Q: What surface of the target does the binder cover?

A: A helical face of an archaeal DUF86 domain-containing protein, formed by stretches near both ends of its chain and rich in charged side chains. The binder is a nanobody. All structures and binding changes here are computed predictions, not observations.

Q: Here are the sequences, each numbered sequentially rather than by an antibody scheme.

Target: MRINDKIEEVENYLSELLDILPNNFDEYKEIKTKAACERYFEKIIGAVIDLAFLIIKEKGMKIPEEDKEAFEILLAERIISEQLSERLKEAKGMRNLIAHQYGNIDDEIVFNSIKEELEKDVNGFIKNIKIFMKLK

Starting nanobody: QVQLQESGGGLVQAGGSLRLSCAASGNTDSIFRLGWYRQAPGKEREFVAAITWSGIPKYADSVKGRFTISRDNAKNTVYLQMNSLKPEDTAVYYCASSSRRYWGQGTQVTVSS

A model of the two together, with the target as the first chain:
Amino acid sequence: MRINDKIEEVENYLSELLDILPNNFDEYKEIKTKAACERYFEKIIGAVIDLAFLIIKEKGMKIPEEDKEAFEILLAERIISEQLSERLKEAKGMRNLIAHQYGNIDDEIVFNSIKEELEKDVNGFIKNIKIFMKLK
Amino acid sequence: QVQLQESGGGLVQAGGSLRLSCAASGNTDSIFRLGWYRQAPGKEREFVAAITWSGIPKYADSVKGRFTISRDNAKNTVYLQMNSLKPEDTAVYYCASSSRRYWGQGTQVTVSS
Repeated sequence: MRINDKIEEVENYLSELLDILPNNFDEYKEIKTKAACERYFEKIIGAVIDLAFLIIKEKGMKIPEEDKEAFEILLAERIISEQLSERLKEAKGMRNLIAHQYGNIDDEIVFNSIKEELEKDVNGFIKNIKIFMKLK
Repeated sequence: QVQLQESGGGLVQAGGSLRLSCAASGNTDSIFRLGWYRQAPGKEREFVAAITWSGIPKYADSVKGRFTISRDNAKNTVYLQMNSLKPEDTAVYYCASSSRRYWGQGTQVTVSS
């Protein structure tokens, strides 16, 4: 089942990120550590967006033209909360900044977002999808 | 704020088995993955096993095939079944959240020859 496979992909990427994420920003700043964490962050958010599109397609919802609209459609269908939709859109925005404008990124904001928010937001997304899709 | 409480440690002969439990309480909805680390005297703390909310396990190579991690989401509890125990498994075993922000107090496992 493509949805279950994508959920597993998201969880595997999140697990890998959490295994390498350091406890404090000083350790995070080391160039190899930061690059690895940013790469996994990008993979996680990409897989979350892919998952959102798979749900939209599976349930015959209106397919959005932009990735950020996918979360708004899930909100409109009451699959995710307004708060979670906004946090996922913020995470997508941060992913775009990392991918295109590394020199302008506040590394401490990225680190704190990953350390304090990402796990909760991604876990919450997966749980909501499993409930809606009646998986497992 | 998450609290983690281990139980099930003790003394066992080599080749024996033990089952550790880690009960989570507090704001557990934010816990994606729970796992076990261990620390023998004079050594660094090392990863043993972890399991995601969905039940995806991960094991250190040194314990694969002997240890099994599982979870009961209704009880917010993770279990570590330890079979075929060896003296080198002797350590304090700690339960930890995936961020390593929350740790239990540790439970002693001692495997005698």

What is the expected binding outcome of S54N, I56L and S98L together?

A: Much weaker predicted binding than the starting design. In the binder's CDR2, Ser54 hydrogen-bonds to target Glu11 and Lys130, and Ile56 rests against Glu11. In CDR3, Ser98 touches target Leu18. The variant has no reliable pose, so its contacts are unknown and no single swap can be blamed.

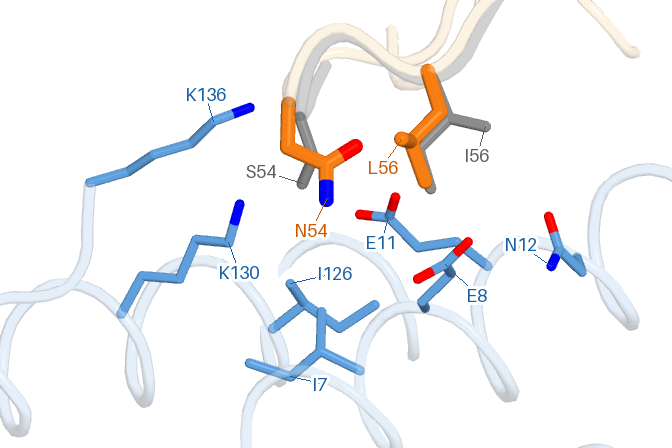
I56L and S54N overlaid on the earlier pose near target Glu8, Glu11 and Lys130, with old side chains gray, new ones orange and target residues blue. Here and below, any dashes link polar atoms that lie close in one sampled model; some don't hold up in repeat predictions, and the text doesn't count them.

Q: Could R33E boost the binder's predicted affinity?

A: No, it is predicted to reduce binding sharply. Arg33 in CDR1 lies against target Ser15 and forms a salt bridge with Asp19. Glutamate reverses the charge facing that aspartate, which may be why no dependable pose emerges in this setting.

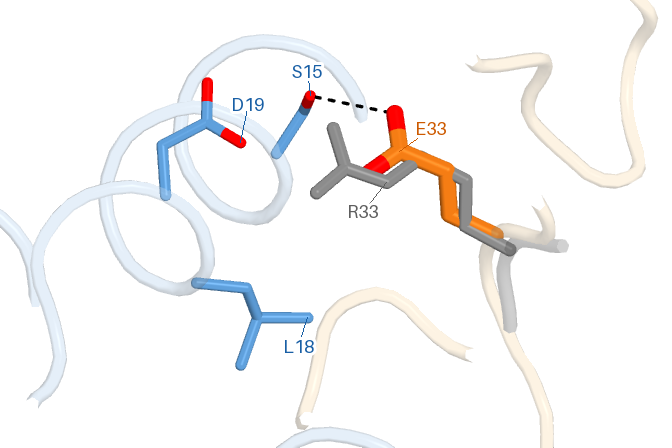
R33E beside target Ser15, Leu18 and Asp19.

Q: Is the W53Y variant expected to be a stronger binder than the running best?

A: Yes, it is predicted to be much stronger. Trp53 in CDR2 leans on target Lys127, whereas tyrosine lies against both Lys127 and Lys130. Its smaller ring and polar hydroxyl may fit better among these long, charged side chains. Elsewhere, binder Asp29 settles against Lys127 and Ser54 gains a backbone hydrogen bond to Glu11, while Arg100 loses its bond to the backbone of target Leu21. W53Y is carried forward.

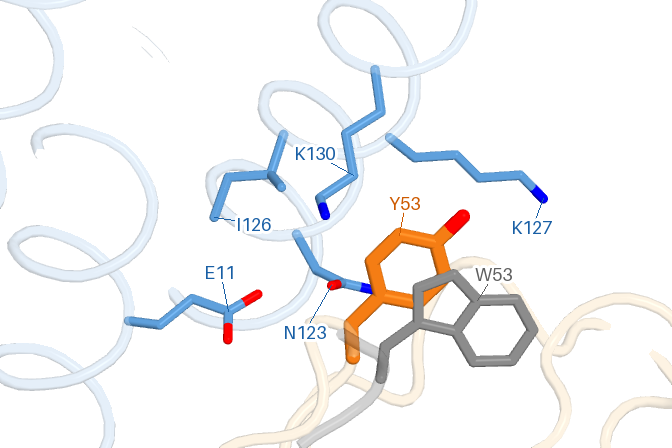
W53Y near target Asn123, Lys127 and Lys130.

Q: Does the D29L, S30T, Y53K variant represent an improvement?

A: No, a large predicted regression, with no trustworthy pose. In CDR1, Asp29 has a salt bridge to target Lys127 and a backbone hydrogen bond to Asn123, and Ser30 touches Lys120. Leucine cannot keep the salt bridge, and lysine at 53 brings positive charge toward target Lys127 and Lys130. Either could hurt.

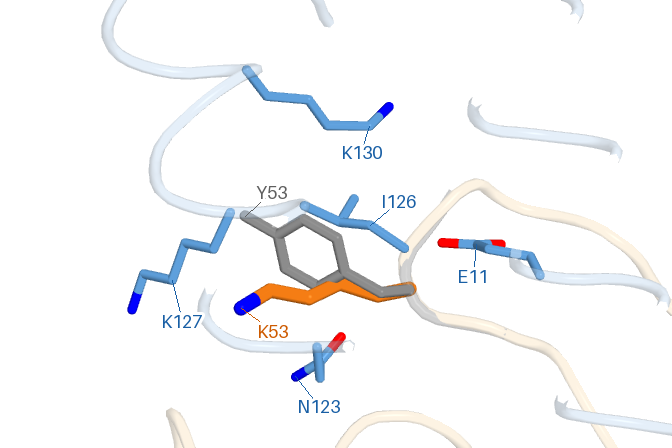
Y53K overlaid on the earlier pose near target Lys127 and Lys130.

Q: Where does the I31L, I56K, S98Y variant stand relative to the running best?

A: Far behind in predicted binding. Ile31 in CDR1 makes a backbone hydrogen bond to target Asn123. In the running best, Ile56 rests on target Glu8 and Ser98 only grazes Leu18. Lysine might seem a good partner for Glu8, but without a credible pose its effect cannot be separated from the reshaping at 31 or the added bulk at 98.

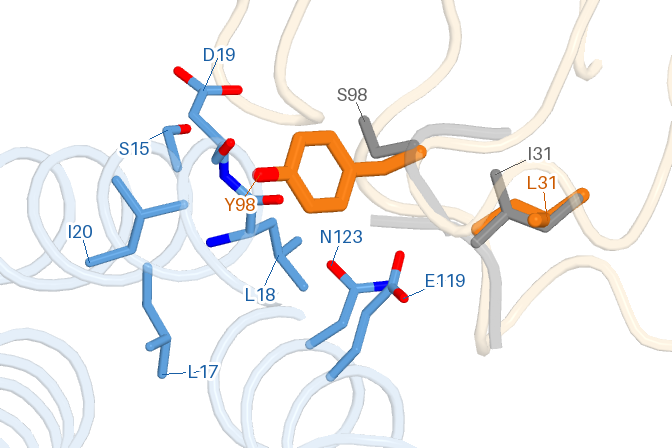
I31L and S98Y overlaid on the earlier pose near target Leu18, Glu119 and Asn123.

Q: What is the expected outcome of D29R, F32L and S99N?

A: Greatly diminished binding is predicted. Arginine at 29 replaces an attraction to target Lys127 with a like charge. Phe32 in CDR1 sits centrally, against target Glu11, Leu14, Ser15, Leu18, Glu119 and Asn123, while Ser99 in CDR3 just brushes Glu119. The variant's pose is too uncertain to show what replaces these contacts.

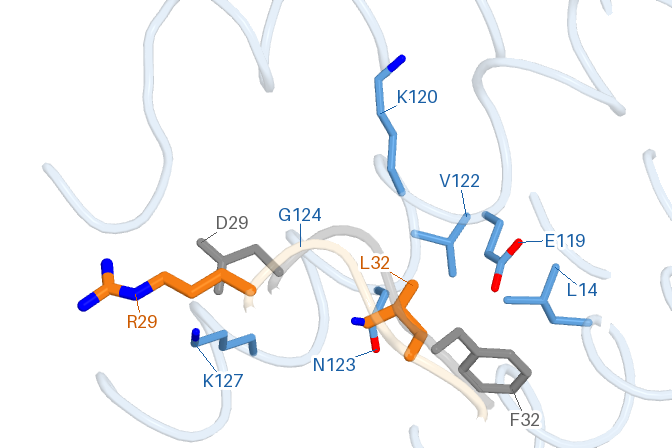
F32L and D29R overlaid on the earlier pose near target Leu14, Glu119 and Lys127.

Q: Could F32L alone boost the computed affinity?

A: No, it is expected to cut binding steeply, and no reliable pose is found. Phe32 spans both stretches of the target, with a backbone hydrogen bond to Glu119. Leucine is also hydrophobic but smaller, and with these neighbouring binder residues it may leave the site underfilled.

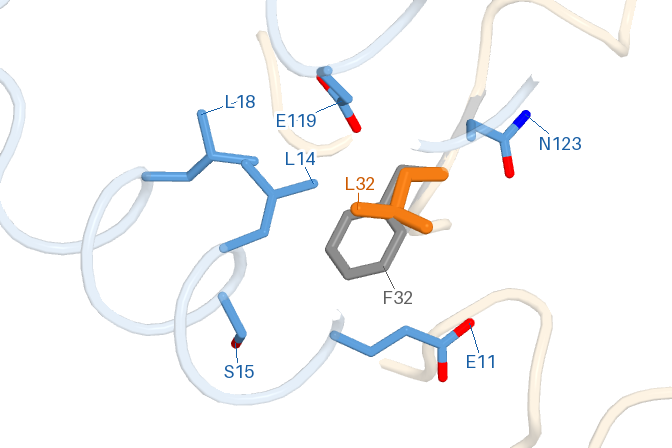
F32L among target Leu14, Leu18, Glu119 and Asn123.

Q: Is the R33K variant expected to be stronger than the running best?

A: No, it is predicted to be much weaker. Lysine keeps the salt bridge to target Asp19 and hydrogen-bonds to Ser15, which arginine rests against. Binder Asp29 no longer lies against Lys127. These modest changes do not explain so large a drop, but retaining the charge pair is evidently not enough.

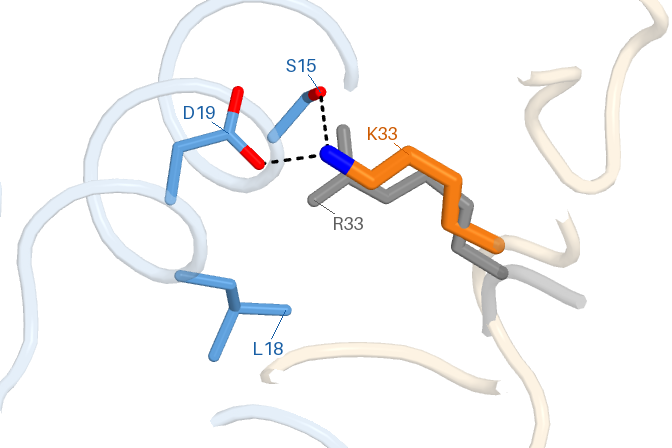
R33K beside target Ser15 and Asp19.

Q: Does the I56H variant improve predicted binding?

A: No, it is a large computed regression. Histidine keeps isoleucine's contact with target Glu8 and adds a hydrogen bond to Glu11, while binder Asp29 loses its packing against Lys127. This spot may prefer a less polar side chain, though the contacts alone do not account for the loss.

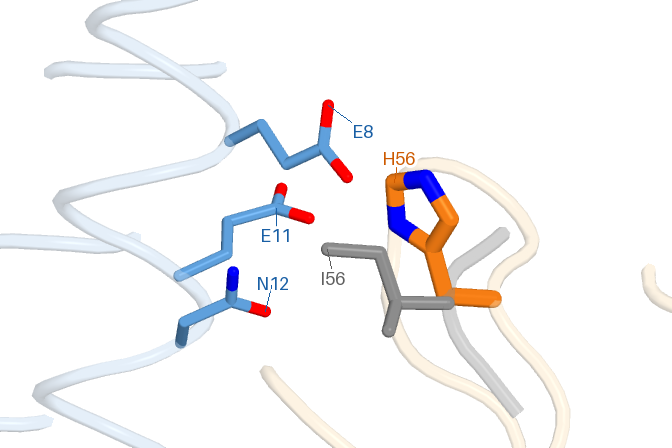
I56H near target Glu8, Glu11 and Asn12.

Q: Where does S30N stand against the running best?

A: About level in the prediction, so it is not adopted here. Ser30 rests on target Lys120, while asparagine only skims Lys120 and Glu119, suggesting that either small polar residue will do. Binder Asp29 again loses its packing against Lys127, so that loss alone is unlikely to explain the drops with R33K and I56H.

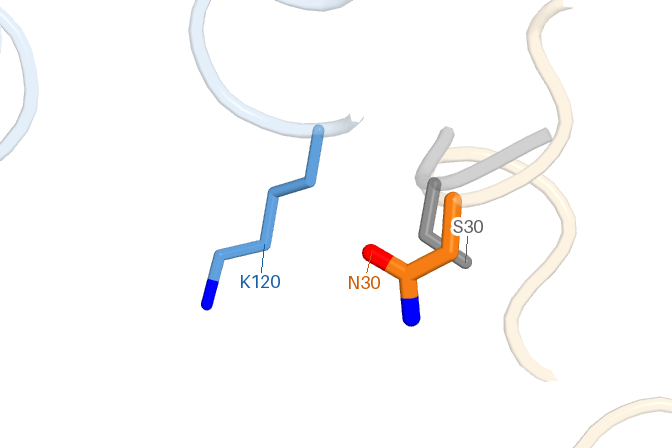
S30N beside target Lys120.

Q: What is expected of T52N, S98T and S99G?

A: Far weaker modelled binding, with no convincing pose. Thr52 in CDR2 hydrogen-bonds to target Glu11, while Ser98 and Ser99 make only glancing contact with Leu18 and Glu119, respectively. Asparagine's different reach could disrupt the Glu11 bond, but that swap is not isolated.

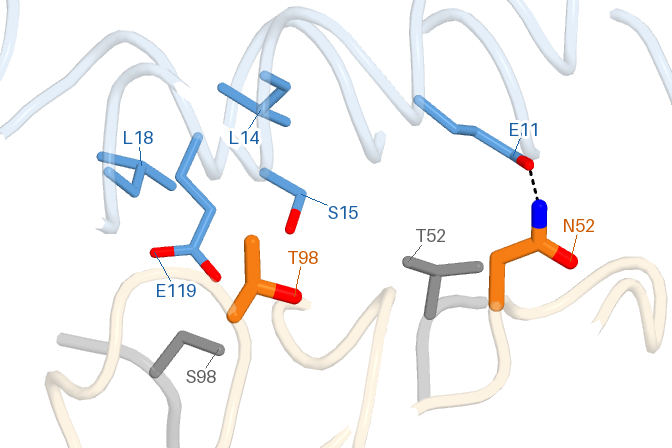
T52N and S98T near target Glu11, Leu18 and Glu119.

Q: Could D29M, G55D and S98K boost the modelled affinity?

A: No, they are predicted to reduce it greatly, and the pose is unresolved. Methionine cannot keep Asp29's salt bridge to target Lys127. Gly55 has no lasting target contact, but replacing it could strain CDR2. Lysine puts a long, charged chain where Ser98 brushes target Leu18. Any of these might contribute.

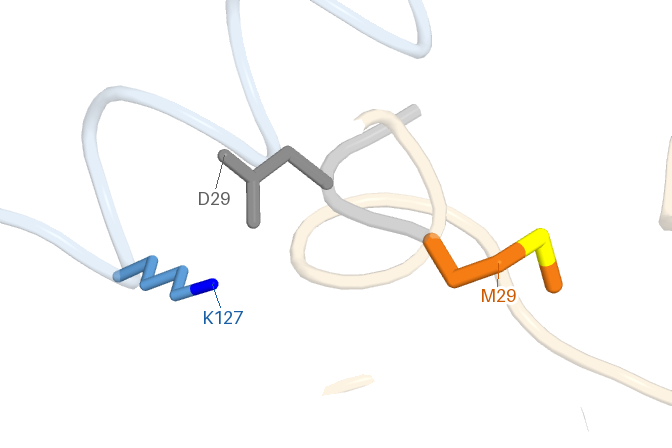
D29M overlaid on the earlier pose beside target Lys127.

Q: Is the R33S, Y53E, R100N variant expected to be stronger than the running best?

A: No, it is computed to be far weaker, with no dependable pose. Serine gives up Arg33's salt bridge to target Asp19, and glutamate removes the ring lying against Lys127 and Lys130. Arg100 in CDR3 only grazes target Asn23. Offering the lysines an opposite charge does not rescue this combination.

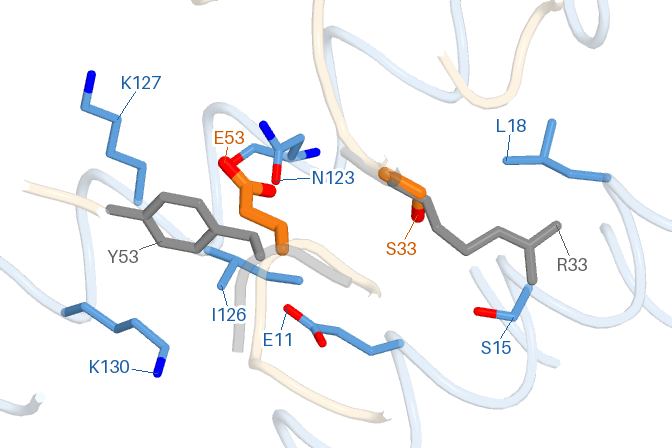
Y53E and R33S overlaid on the earlier pose near target Ser15, Lys127 and Lys130.

Q: Does the S30N, R33E, I56F variant represent an improvement?

A: Yes, a predicted improvement. Phe56 spreads over target Ile7, Glu8 and Glu11, where isoleucine touches only Glu8. Asn30 keeps the contact with Lys120. Glu33 hydrogen-bonds to Ser15 but trades the salt bridge for a like charge near Asp19.

The surroundings adjust too. Binder Thr52 now packs against Glu11, and Tyr53 against Asn123. Binder Asp29 and Ile31 lose their backbone hydrogen bonds to Asn123, and Asp29 exchanges packing on Lys127 for a backbone bond to it.

Since R33E alone does badly in the starting design and S30N alone is neutral, the broad hydrophobic ring at 56 is a plausible source of the gain, though no variant isolates it. All three swaps are carried forward.

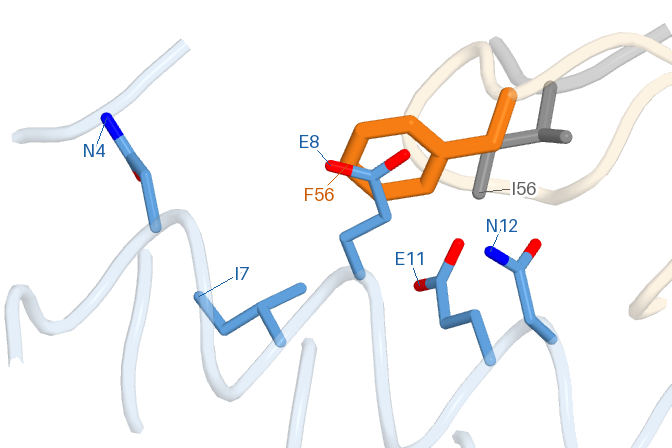
I56F near target Ile7, Glu8 and Glu11.

Q: Where does the T28V, F32L, S99G variant stand relative to the running best?

A: Ahead in predicted binding. Neither threonine nor valine at 28 in CDR1 makes lasting target contact. Leu32 keeps phenylalanine's contacts with target Glu11, Leu14, Ser15 and Glu119, including the backbone hydrogen bond, but gives up Leu18 and Asn123. Gly99 lightly touches Leu18 and Asp19, where serine has no steady contact. Binder Arg100 gains a salt bridge to Asp19, and Arg101 is no longer close to the like-charged target Lys115.

Glycine may let CDR3 settle differently, with Arg100 taking over Arg33's former partner. F32L alone is harmful in an earlier design, so its effect appears to depend on its neighbours. All three swaps are carried forward, with the credit shared.

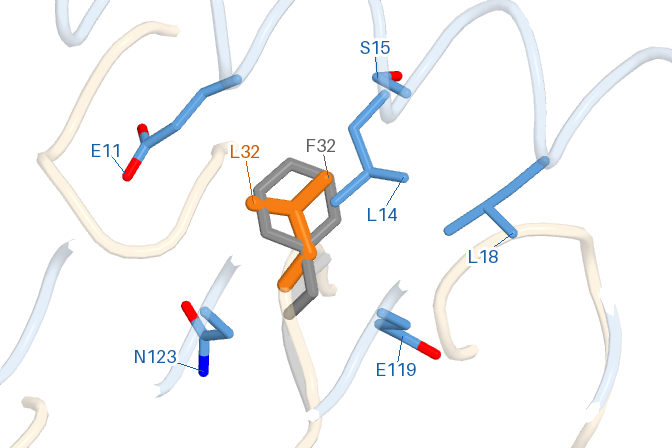
F32L among target Glu11, Leu14, Ser15 and Glu119.

Q: What is the expected outcome of N30S, Y53W and G99S?

A: Much weaker computed binding. Ser30 touches target Lys120 just as asparagine does. Trp53 lies against Lys127 and Lys130 instead of tyrosine's Asn123 and Lys127, and Ser99 loses glycine's light contacts. Binder Asp29 gains a salt bridge to Lys127, but Arg101 is again near target Lys115. The result fits the earlier preference for tyrosine at 53, although the CDR3 swap may matter too.

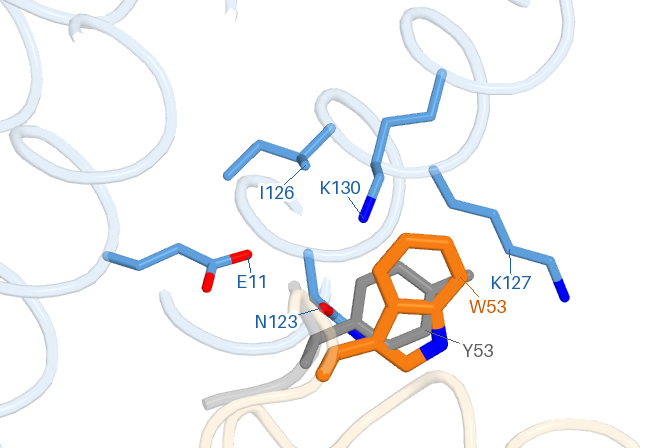
Y53W near target Asn123, Lys127 and Lys130.

Q: Could L32R boost the predicted affinity?

A: No, it is expected to lower binding severely, leaving no reliable pose. Leu32 nestles against target Leu14, Ser15, Glu11 and Glu119. The glutamates might seem to invite arginine, but a long, charged side chain probably fits poorly in a central site lined partly by leucine.

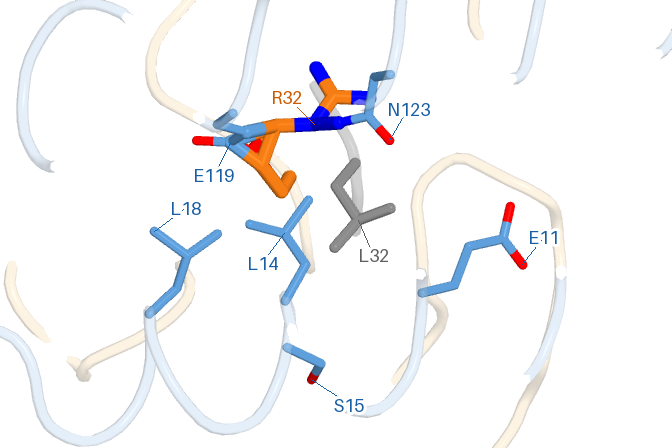
L32R among target Glu11, Leu14 and Glu119.

Q: Which design is best overall?

A: The one carrying T28V, S30N, F32L, R33E, W53Y, I56F and S99G. It is predicted to bind far better than the start, with a confidently modelled interface.

Final nanobody: QVQLQESGGGLVQAGGSLRLSCAASGNVDNILELGWYRQAPGKEREFVAAITYSGFPKYADSVKGRFTISRDNAKNTVYLQMNSLKPEDTAVYYCASSGRRYWGQGTQVTVSS

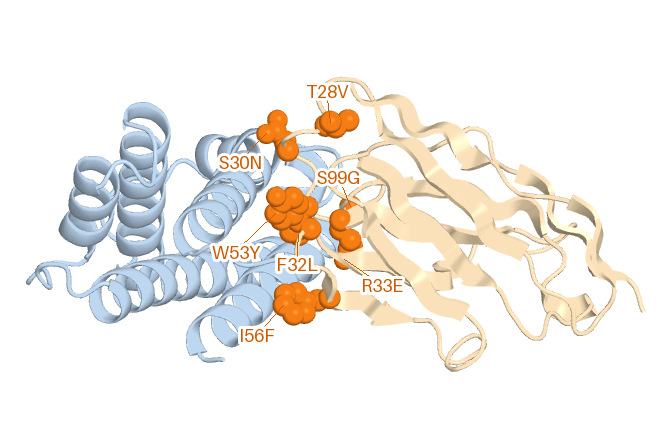
The final complex, with the target pale blue, the binder pale orange and side chains that differ from the start as orange spheres.

Q: What does this target want from a binder?

A: The predictions favor nonpolar and aromatic contacts despite the charged surface. Binder position 32 suits a hydrophobic residue against target Leu14, with leucine succeeding only alongside other swaps. Position 53 favors tyrosine against Lys127, and the best design has phenylalanine at 56 over Ile7, Glu8 and Glu11.

Around these, the small hydroxyl side chains of binder Thr52 and Ser54 hydrogen-bond to target Glu11, with Ser54 also reaching Lys130, and Ser98 bonds to Glu119. Binder position 30 accepts serine or asparagine. Target Asp19 has positive partners in the favored designs, finally binder Lys58 and Arg100, the latter next to a flexible Gly99.

The predictions argue against arginine at 32, tryptophan at 53, histidine at 56 and changing Arg33 on its own. Every variant replacing Asp29 or Ser98 also fares badly, though always with other swaps. An extra hydrogen bond or a matching charge is no guarantee of better predicted binding, and a swap that fails alone can still belong to a favored combination.